The starting design is a 68-residue minibinder with two helices, and the prediction finds no reliable way to seat it on its target, an Imm63 family immunity protein from the Chryseobacterium group. All structures and effects described here are computed, and none rests on a binding measurement.

Target sequence: MEKLNINDIQNIVENLIKKLPNKVDLSSFVTFGNQEDLAKPNIEIDGLQNLHFIIVERGNELERKITKNLDDLLYWIFDIITFRQALDYELQNRNENFDSRRIFFRKQEELLSLISIDWKEKKENEHKDILKHHPFRDKIQYKF

Starting binder sequence: DERKEERVEALQDLFEMFYYLFLAIVEELRRRSRGGHHSGDRAVARLERLFWRFEQRFYRLIDEILEQ

The predicted pose of the binder on its target:
Amino acid sequence: MEKLNINDIQNIVENLIKKLPNKVDLSSFVTFGNQEDLAKPNIEIDGLQNLHFIIVERGNELERKITKNLDDLLYWIFDIITFRQALDYELQNRNENFDSRRIFFRKQEELLSLISIDWKEKKENEHKDILKHHPFRDKIQYKF
Amino acid sequence: DERKEERVEALQDLFEMFYYLFLAIVEELRRRSRGGHHSGDRAVARLERLFWRFEQRFYRLIDEILEQ
């Protein structure tokens, strides 16, 4: 019988981070058992082996995502990590003539693929769903 | 129906304006934090986490409206 503890999850995350090309300061993205404010996610395991992904802002619990599937939890963690890295990449490679999401979506999908092809496909499908209702608009920036 | 589509289009336009405003704010805060201000780094990280959460909830709302 396999029983996870919080240190096991942290070690798994730290090993997966090594697959990403840029250095990651993990403590700036998530905590493991030590809830922080200011919307920093915290990971907890309850007595039934449910995995919790918890966000607190200004003392209020904004979100608690619960799963028994470690892959779900890891996807949520790496979604936020790769989101920030893709945002940084887009800001450094911005083309004002094109919708910023063209670079941002592709980069996040690429980063996830370095860890898991299933996560890349999952994010691609999420992005395709977004684009179905909110297609690229290459002239959107000139409104500002 | 027609009214539903108009509401979705208005929300999408608002989201696009907010998205590019958010990007501009993050870019400005990061420019200022390169001057060594620790508080700027924390502010950027917090905004990025909040925007990450906002984006997920926004698209969920659009899906719910369209499924009605």

Edits always refer to binder residues, and each variant is built on the current lead, the best design so far.

## Variant 1

A45L+E48R+Y59M changes three helix 2 residues that have no defined contacts. The variant comes out far ahead in the prediction and becomes the current lead. L45 packs against target F29 and K40, and M59 against target I130 and H133. R48 forms a salt bridge with target D79 and lies along target I80 and F83. Charge complementarity and nonpolar packing probably seat the helix, though no edit can be credited alone.

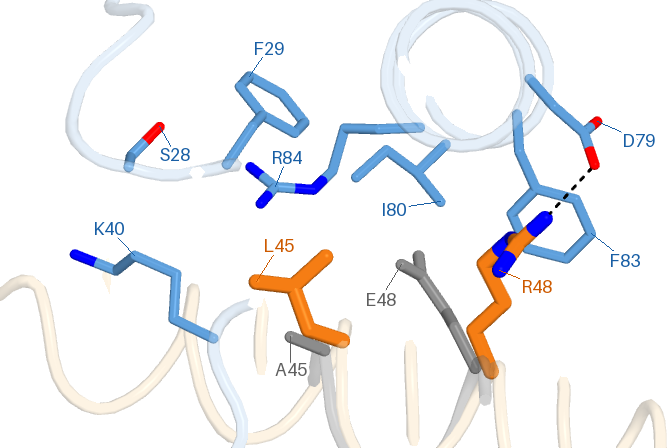
E48R and A45L near target F29, K40, D79 and F83, with the old binder overlaid on the new pose, old side chains gray, new ones orange and target residues blue. Here and below, any dashes link polar atoms that lie close in one sampled model; the discussion ignores those that don't recur across predictions.

## Variant 2

E27S+R48N+M59N replaces E27, which touches target L91, along with the newly placed R48 and M59. It ranks far lower, with no dependable pose. Short, neutral asparagine probably supplies neither arginine's salt bridge nor methionine's packing.

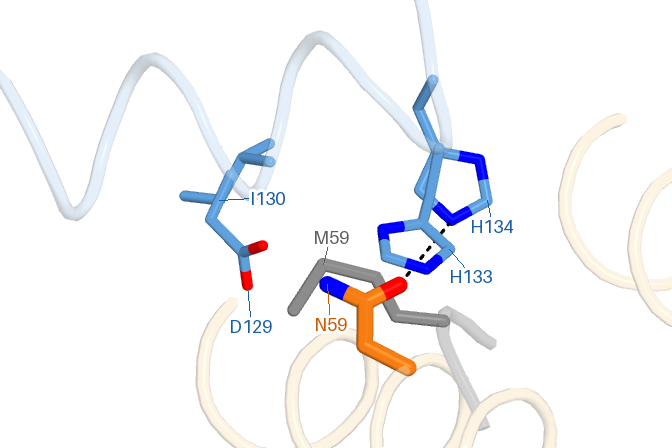
M59N beside target I130 and H133.

## Variant 3

In Q12L+Y20L+F58Y, the outgoing Q12 hydrogen-bonds to target H133, H134 and R137, Y20 grazes target D99 and S100, and F58 rests on both histidines. The set is predicted to be very harmful, leaving placement uncertain. Leucine's inability to form glutamine's side-chain hydrogen bonds may contribute.

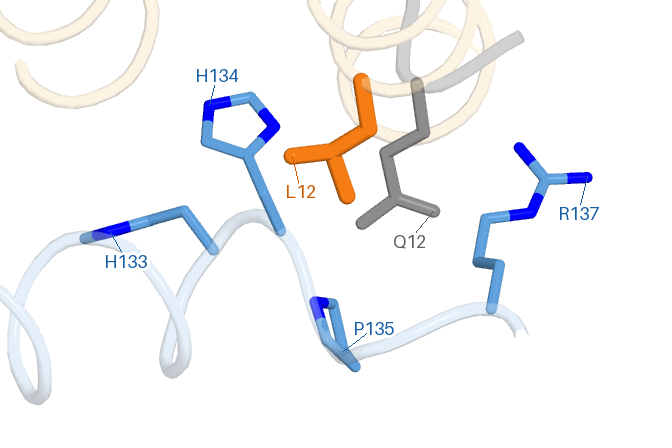
Q12L near target H133, H134 and R137.

## Variant 4

E9H+R49Q+F58L alters a marginal contact with target R137, packing against target L62, and packing against target H133 and H134, respectively. The variant falls far behind and cannot be placed reliably. Smaller side chains at 49 and 58 may loosen helix 2 at two points.

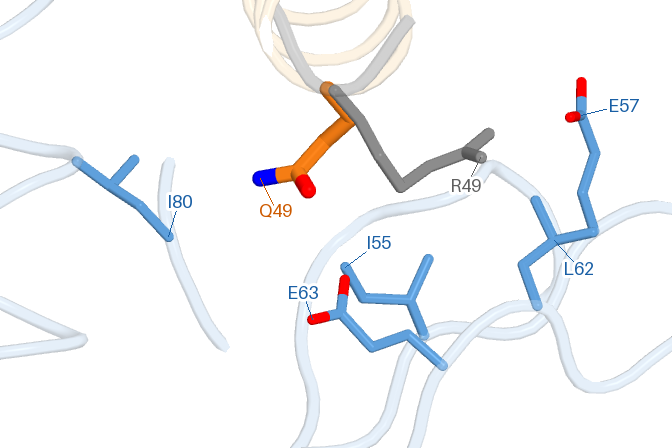
R49Q among target E57, L62 and E63.

## Variant 5

F22Y+E55R+M59A edits F22, which lies against target F83 and L87, and two residues touching target I130. It ranks far lower, without a settled pose. Tyrosine's hydroxyl may suit the nonpolar patch poorly, and alanine lacks methionine's reach.

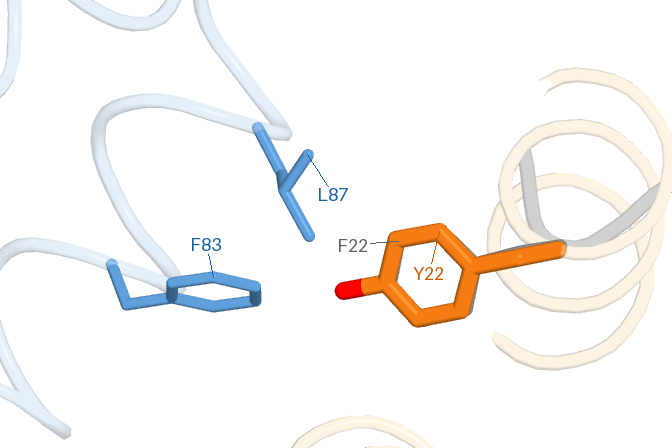
F22Y overlaid on the earlier pose beside target F83 and L87.

## Variant 6

E9Q+L23I+H38I changes only glancing contacts: E9 with target R137, L23 with target L87, R94 and S100, and H38 with target D25 and S28. The prediction puts it far behind, with no clear docking. Such slight contacts do not explain the loss.

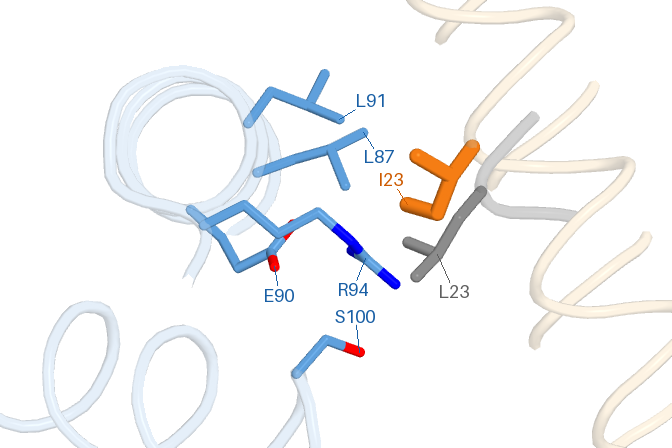
L23I near target L87, R94 and S100.

## Variant 7

R48H+M59E+D63R replaces the salt bridge partner of target D79, the methionine against target I130 and H133, and a hydrogen-bond partner of that histidine. The edits are predicted to be strongly harmful, and the pose becomes unreliable. H48 is probably too short and too rarely charged to stand in for arginine, while E59 puts charge on a packing surface.

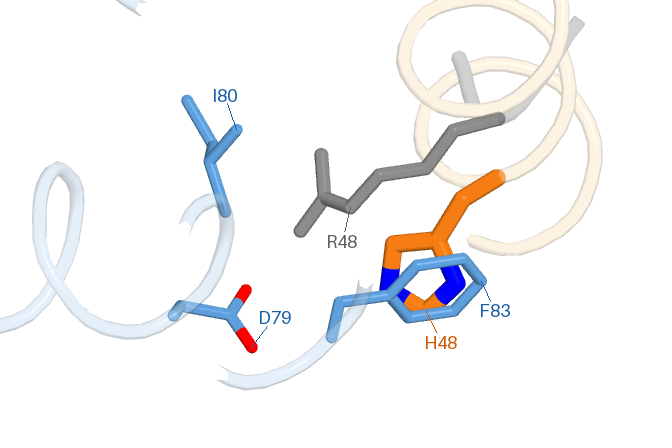
R48H facing target D79, I80 and F83.

## Variant 8

In D13I+E16K+R30K, both original acids form salt bridges with target R137, while R30 pairs with target D88 and lies against target R84. This variant ranks far below the current lead and has no trustworthy pose. Removing both acids and placing lysine near an arginine likely turns attraction into repulsion.

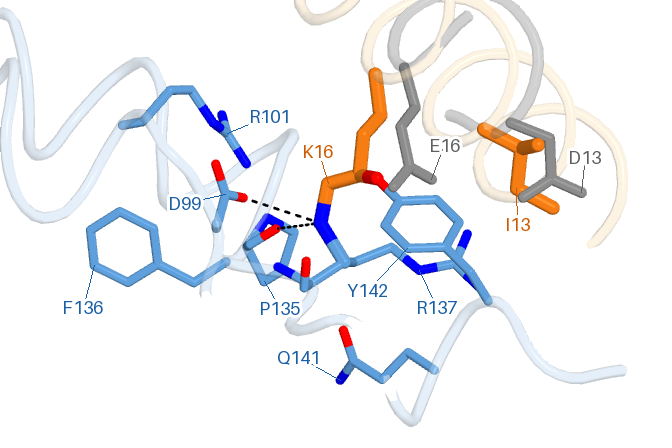
E16K and D13I near target R101, R137 and Y142.

## Variant 9

H38Y+D41E+D63H affects, in order, faint contacts with target D25 and S28, a salt bridge with target R84 and a hydrogen bond to target H133. It comes out far behind in the prediction, its position unresolved. E41 keeps the charge, so its extra length or either accompanying edit may be responsible.

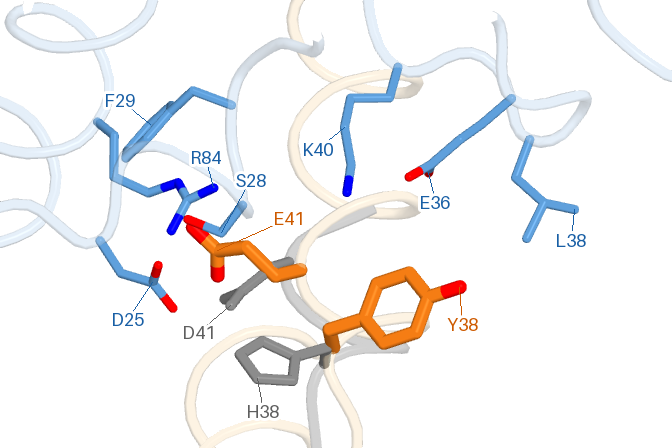
D41E and H38Y overlaid on the earlier pose near target D25, S28 and R84.

## Variant 10

V44L+F58M+M59F swaps nonpolar residues where V44 brushes target R84 and F58 and M59 together cover target I130, H133 and H134. The ranking drops sharply, and no convincing pose remains. Side-chain shape seems to matter beyond nonpolar character alone.

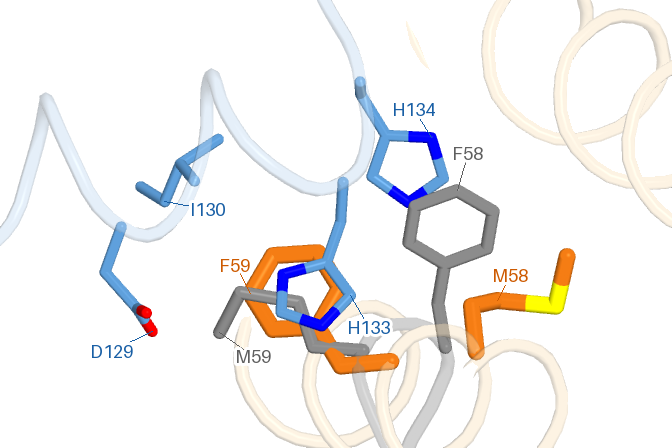
M59F and F58M beside target I130, H133 and H134.

## Variant 11

E9D+Y19K+D63N shortens E9, at the fringe of target R137, and replaces the hydrogen-bond partners of target S100 and H133. Y19 also leans on target R101. The combination is predicted to be very harmful, with no reliable placement. Lysine beside that arginine plausibly trades ring packing for repulsion.

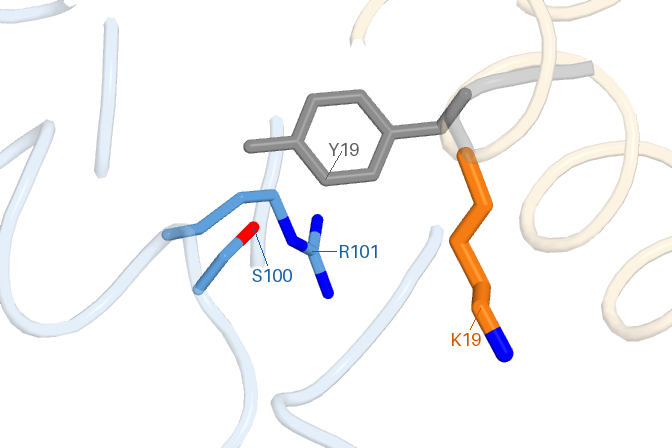
Y19K overlaid on the earlier pose next to target S100 and R101.

## Variant 12

E9Q+D13E+E16Y changes three acids around target R137, of which D13 and E16 form salt bridges. It ranks far lower, and its interface is undefined. Only position 13 stays acidic, with altered reach, which may be too little to hold the arginine.

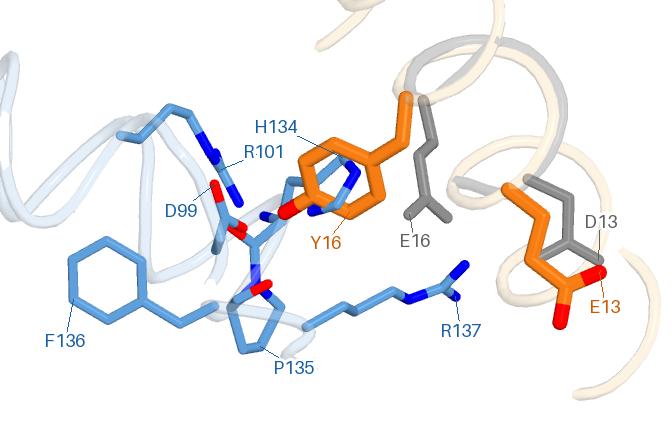
E16Y and D13E overlaid on the earlier pose near target H134 and R137.

## Variant 13

In E9D+R46Q+R49E, the original E9 skims target R137, R46 touches target A39 and pairs with target E57 near target R58, and R49 rests on target L62. The variant lands far behind in the prediction, lacking a firm pose. Losing two positive charges and adding a negative one probably suits the strands bearing target E57 and E63 poorly.

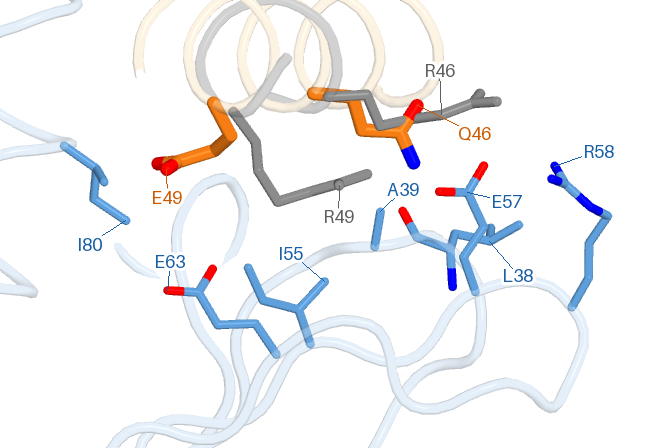
R46Q and R49E overlaid on the earlier pose near target A39, E57 and E63.

## Variant 14

Y20S+R30Y+R42K replaces Y20, loosely touching target D99 and S100, R30, against target R84 and D88, and R42, on target L38 near target K40. The edits are predicted to be harmless, ranking about level, and are not carried forward. Y30 hydrogen-bonds to target R84 and D88 and packs against both and target L91. S20 meets target Y142, and K42 retains target L38. Elsewhere, binder E16 gains packing with target R137 and I140, while binder F58 loses target H133. Tyrosine's new contacts may offset the lost salt bridge.

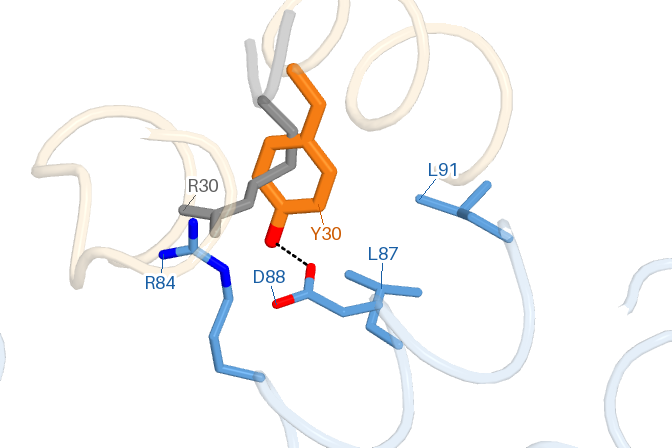
R30Y among target R84, D88 and L91.

## Variant 15

L23I+L45I+R49L edits the lightly engaged L23, near target L87, together with L45, on target F29 and K40, and R49, on target L62. It ranks far lower and has no assured placement. Isoleucine branches near the backbone and may fit these helical sites less well, while L49 gives up a positive charge near target acids.

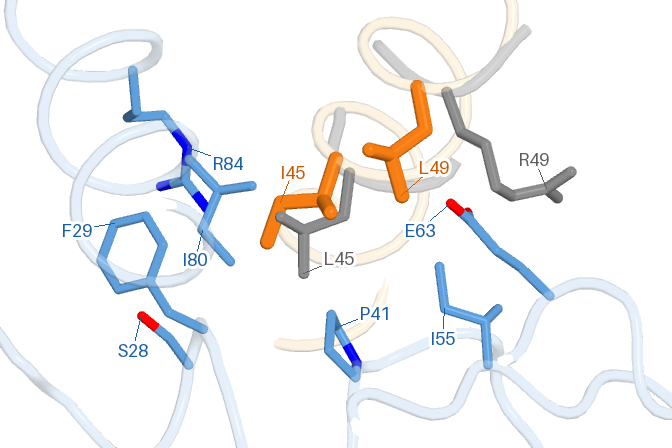
R49L and L45I overlaid on the earlier pose near target F29, E63 and I80.

## Variant 16

E16D+R46K+E55Q changes the salt bridge partners of target R137 and E57 and a residue resting on target I130. The variant comes out far ahead in the prediction and becomes the current lead. D16 keeps its salt bridge, hydrogen-bonds to target H134 and packs against target H134 and Y142. K46 retains target A39 and E57 without the close like charge of target R58, and Q55 stays on target I130.

Binder M17 and Y20 now reach target Y142, and binder L21 reaches target F144, although binder Q12 loses its hydrogen bond to target R137. The shorter acid may let the target's C-terminal loop settle against helix 1, and lysine may ease repulsion, but the contributions are not separated.

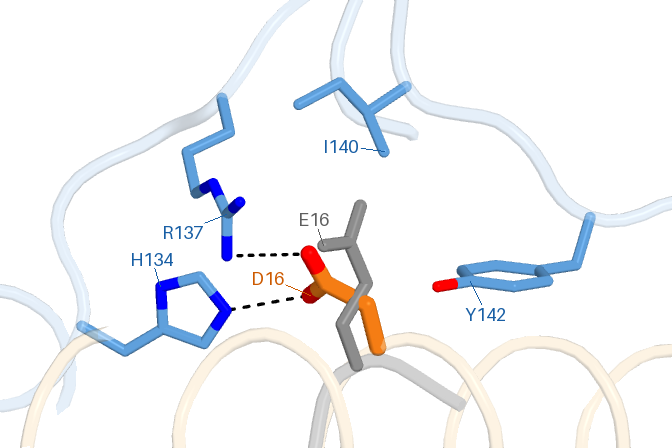
E16D beside target H134, R137 and Y142.

## Final design and target preferences

Variant 16 is the best overall, carrying A45L+E48R+Y59M and E16D+R46K+E55Q. It ranks far above the start and has a confidently predicted interface.

Final binder sequence: DERKEERVEALQDLFDMFYYLFLAIVEELRRRSRGGHHSGDRAVLKLRRLFWRFQQRFMRLIDEILEQ

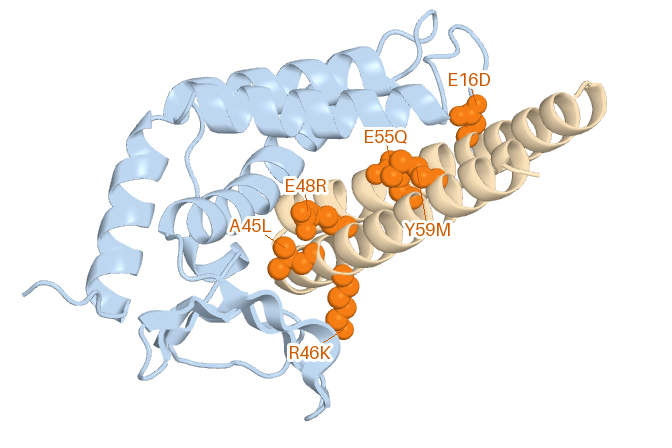
The final complex, with the target pale blue, the binder pale orange and side chains that differ from the start as orange spheres.

On binder helix 1, the predictions favor aspartates at 13 and 16 for target R137, a hydrogen-bonding Q12 by target H133, and aromatic F15 and Y19 against target R101. Nonpolar F22 covers target F83 and L87, while M17, Y20, L21 and A24 offer a surface for target Y142 and F144. Position 30 appears to accept arginine or tyrosine.

On helix 2, they favor matched charges: D41 for target R84, K46 for target E57, R48 for target D79 and R49 for target E63. Packing comes from L45 on target F29 and from Q55, F58 and M59 around target I130, H133 and H134, with binder D63 adding a hydrogen bond.

The predictions disfavor sets of edits that strip or reverse these paired charges, or reshape the nonpolar residues at 45, 58 and 59, even conservatively. Because every variant combines edits, each single-position preference remains an inference.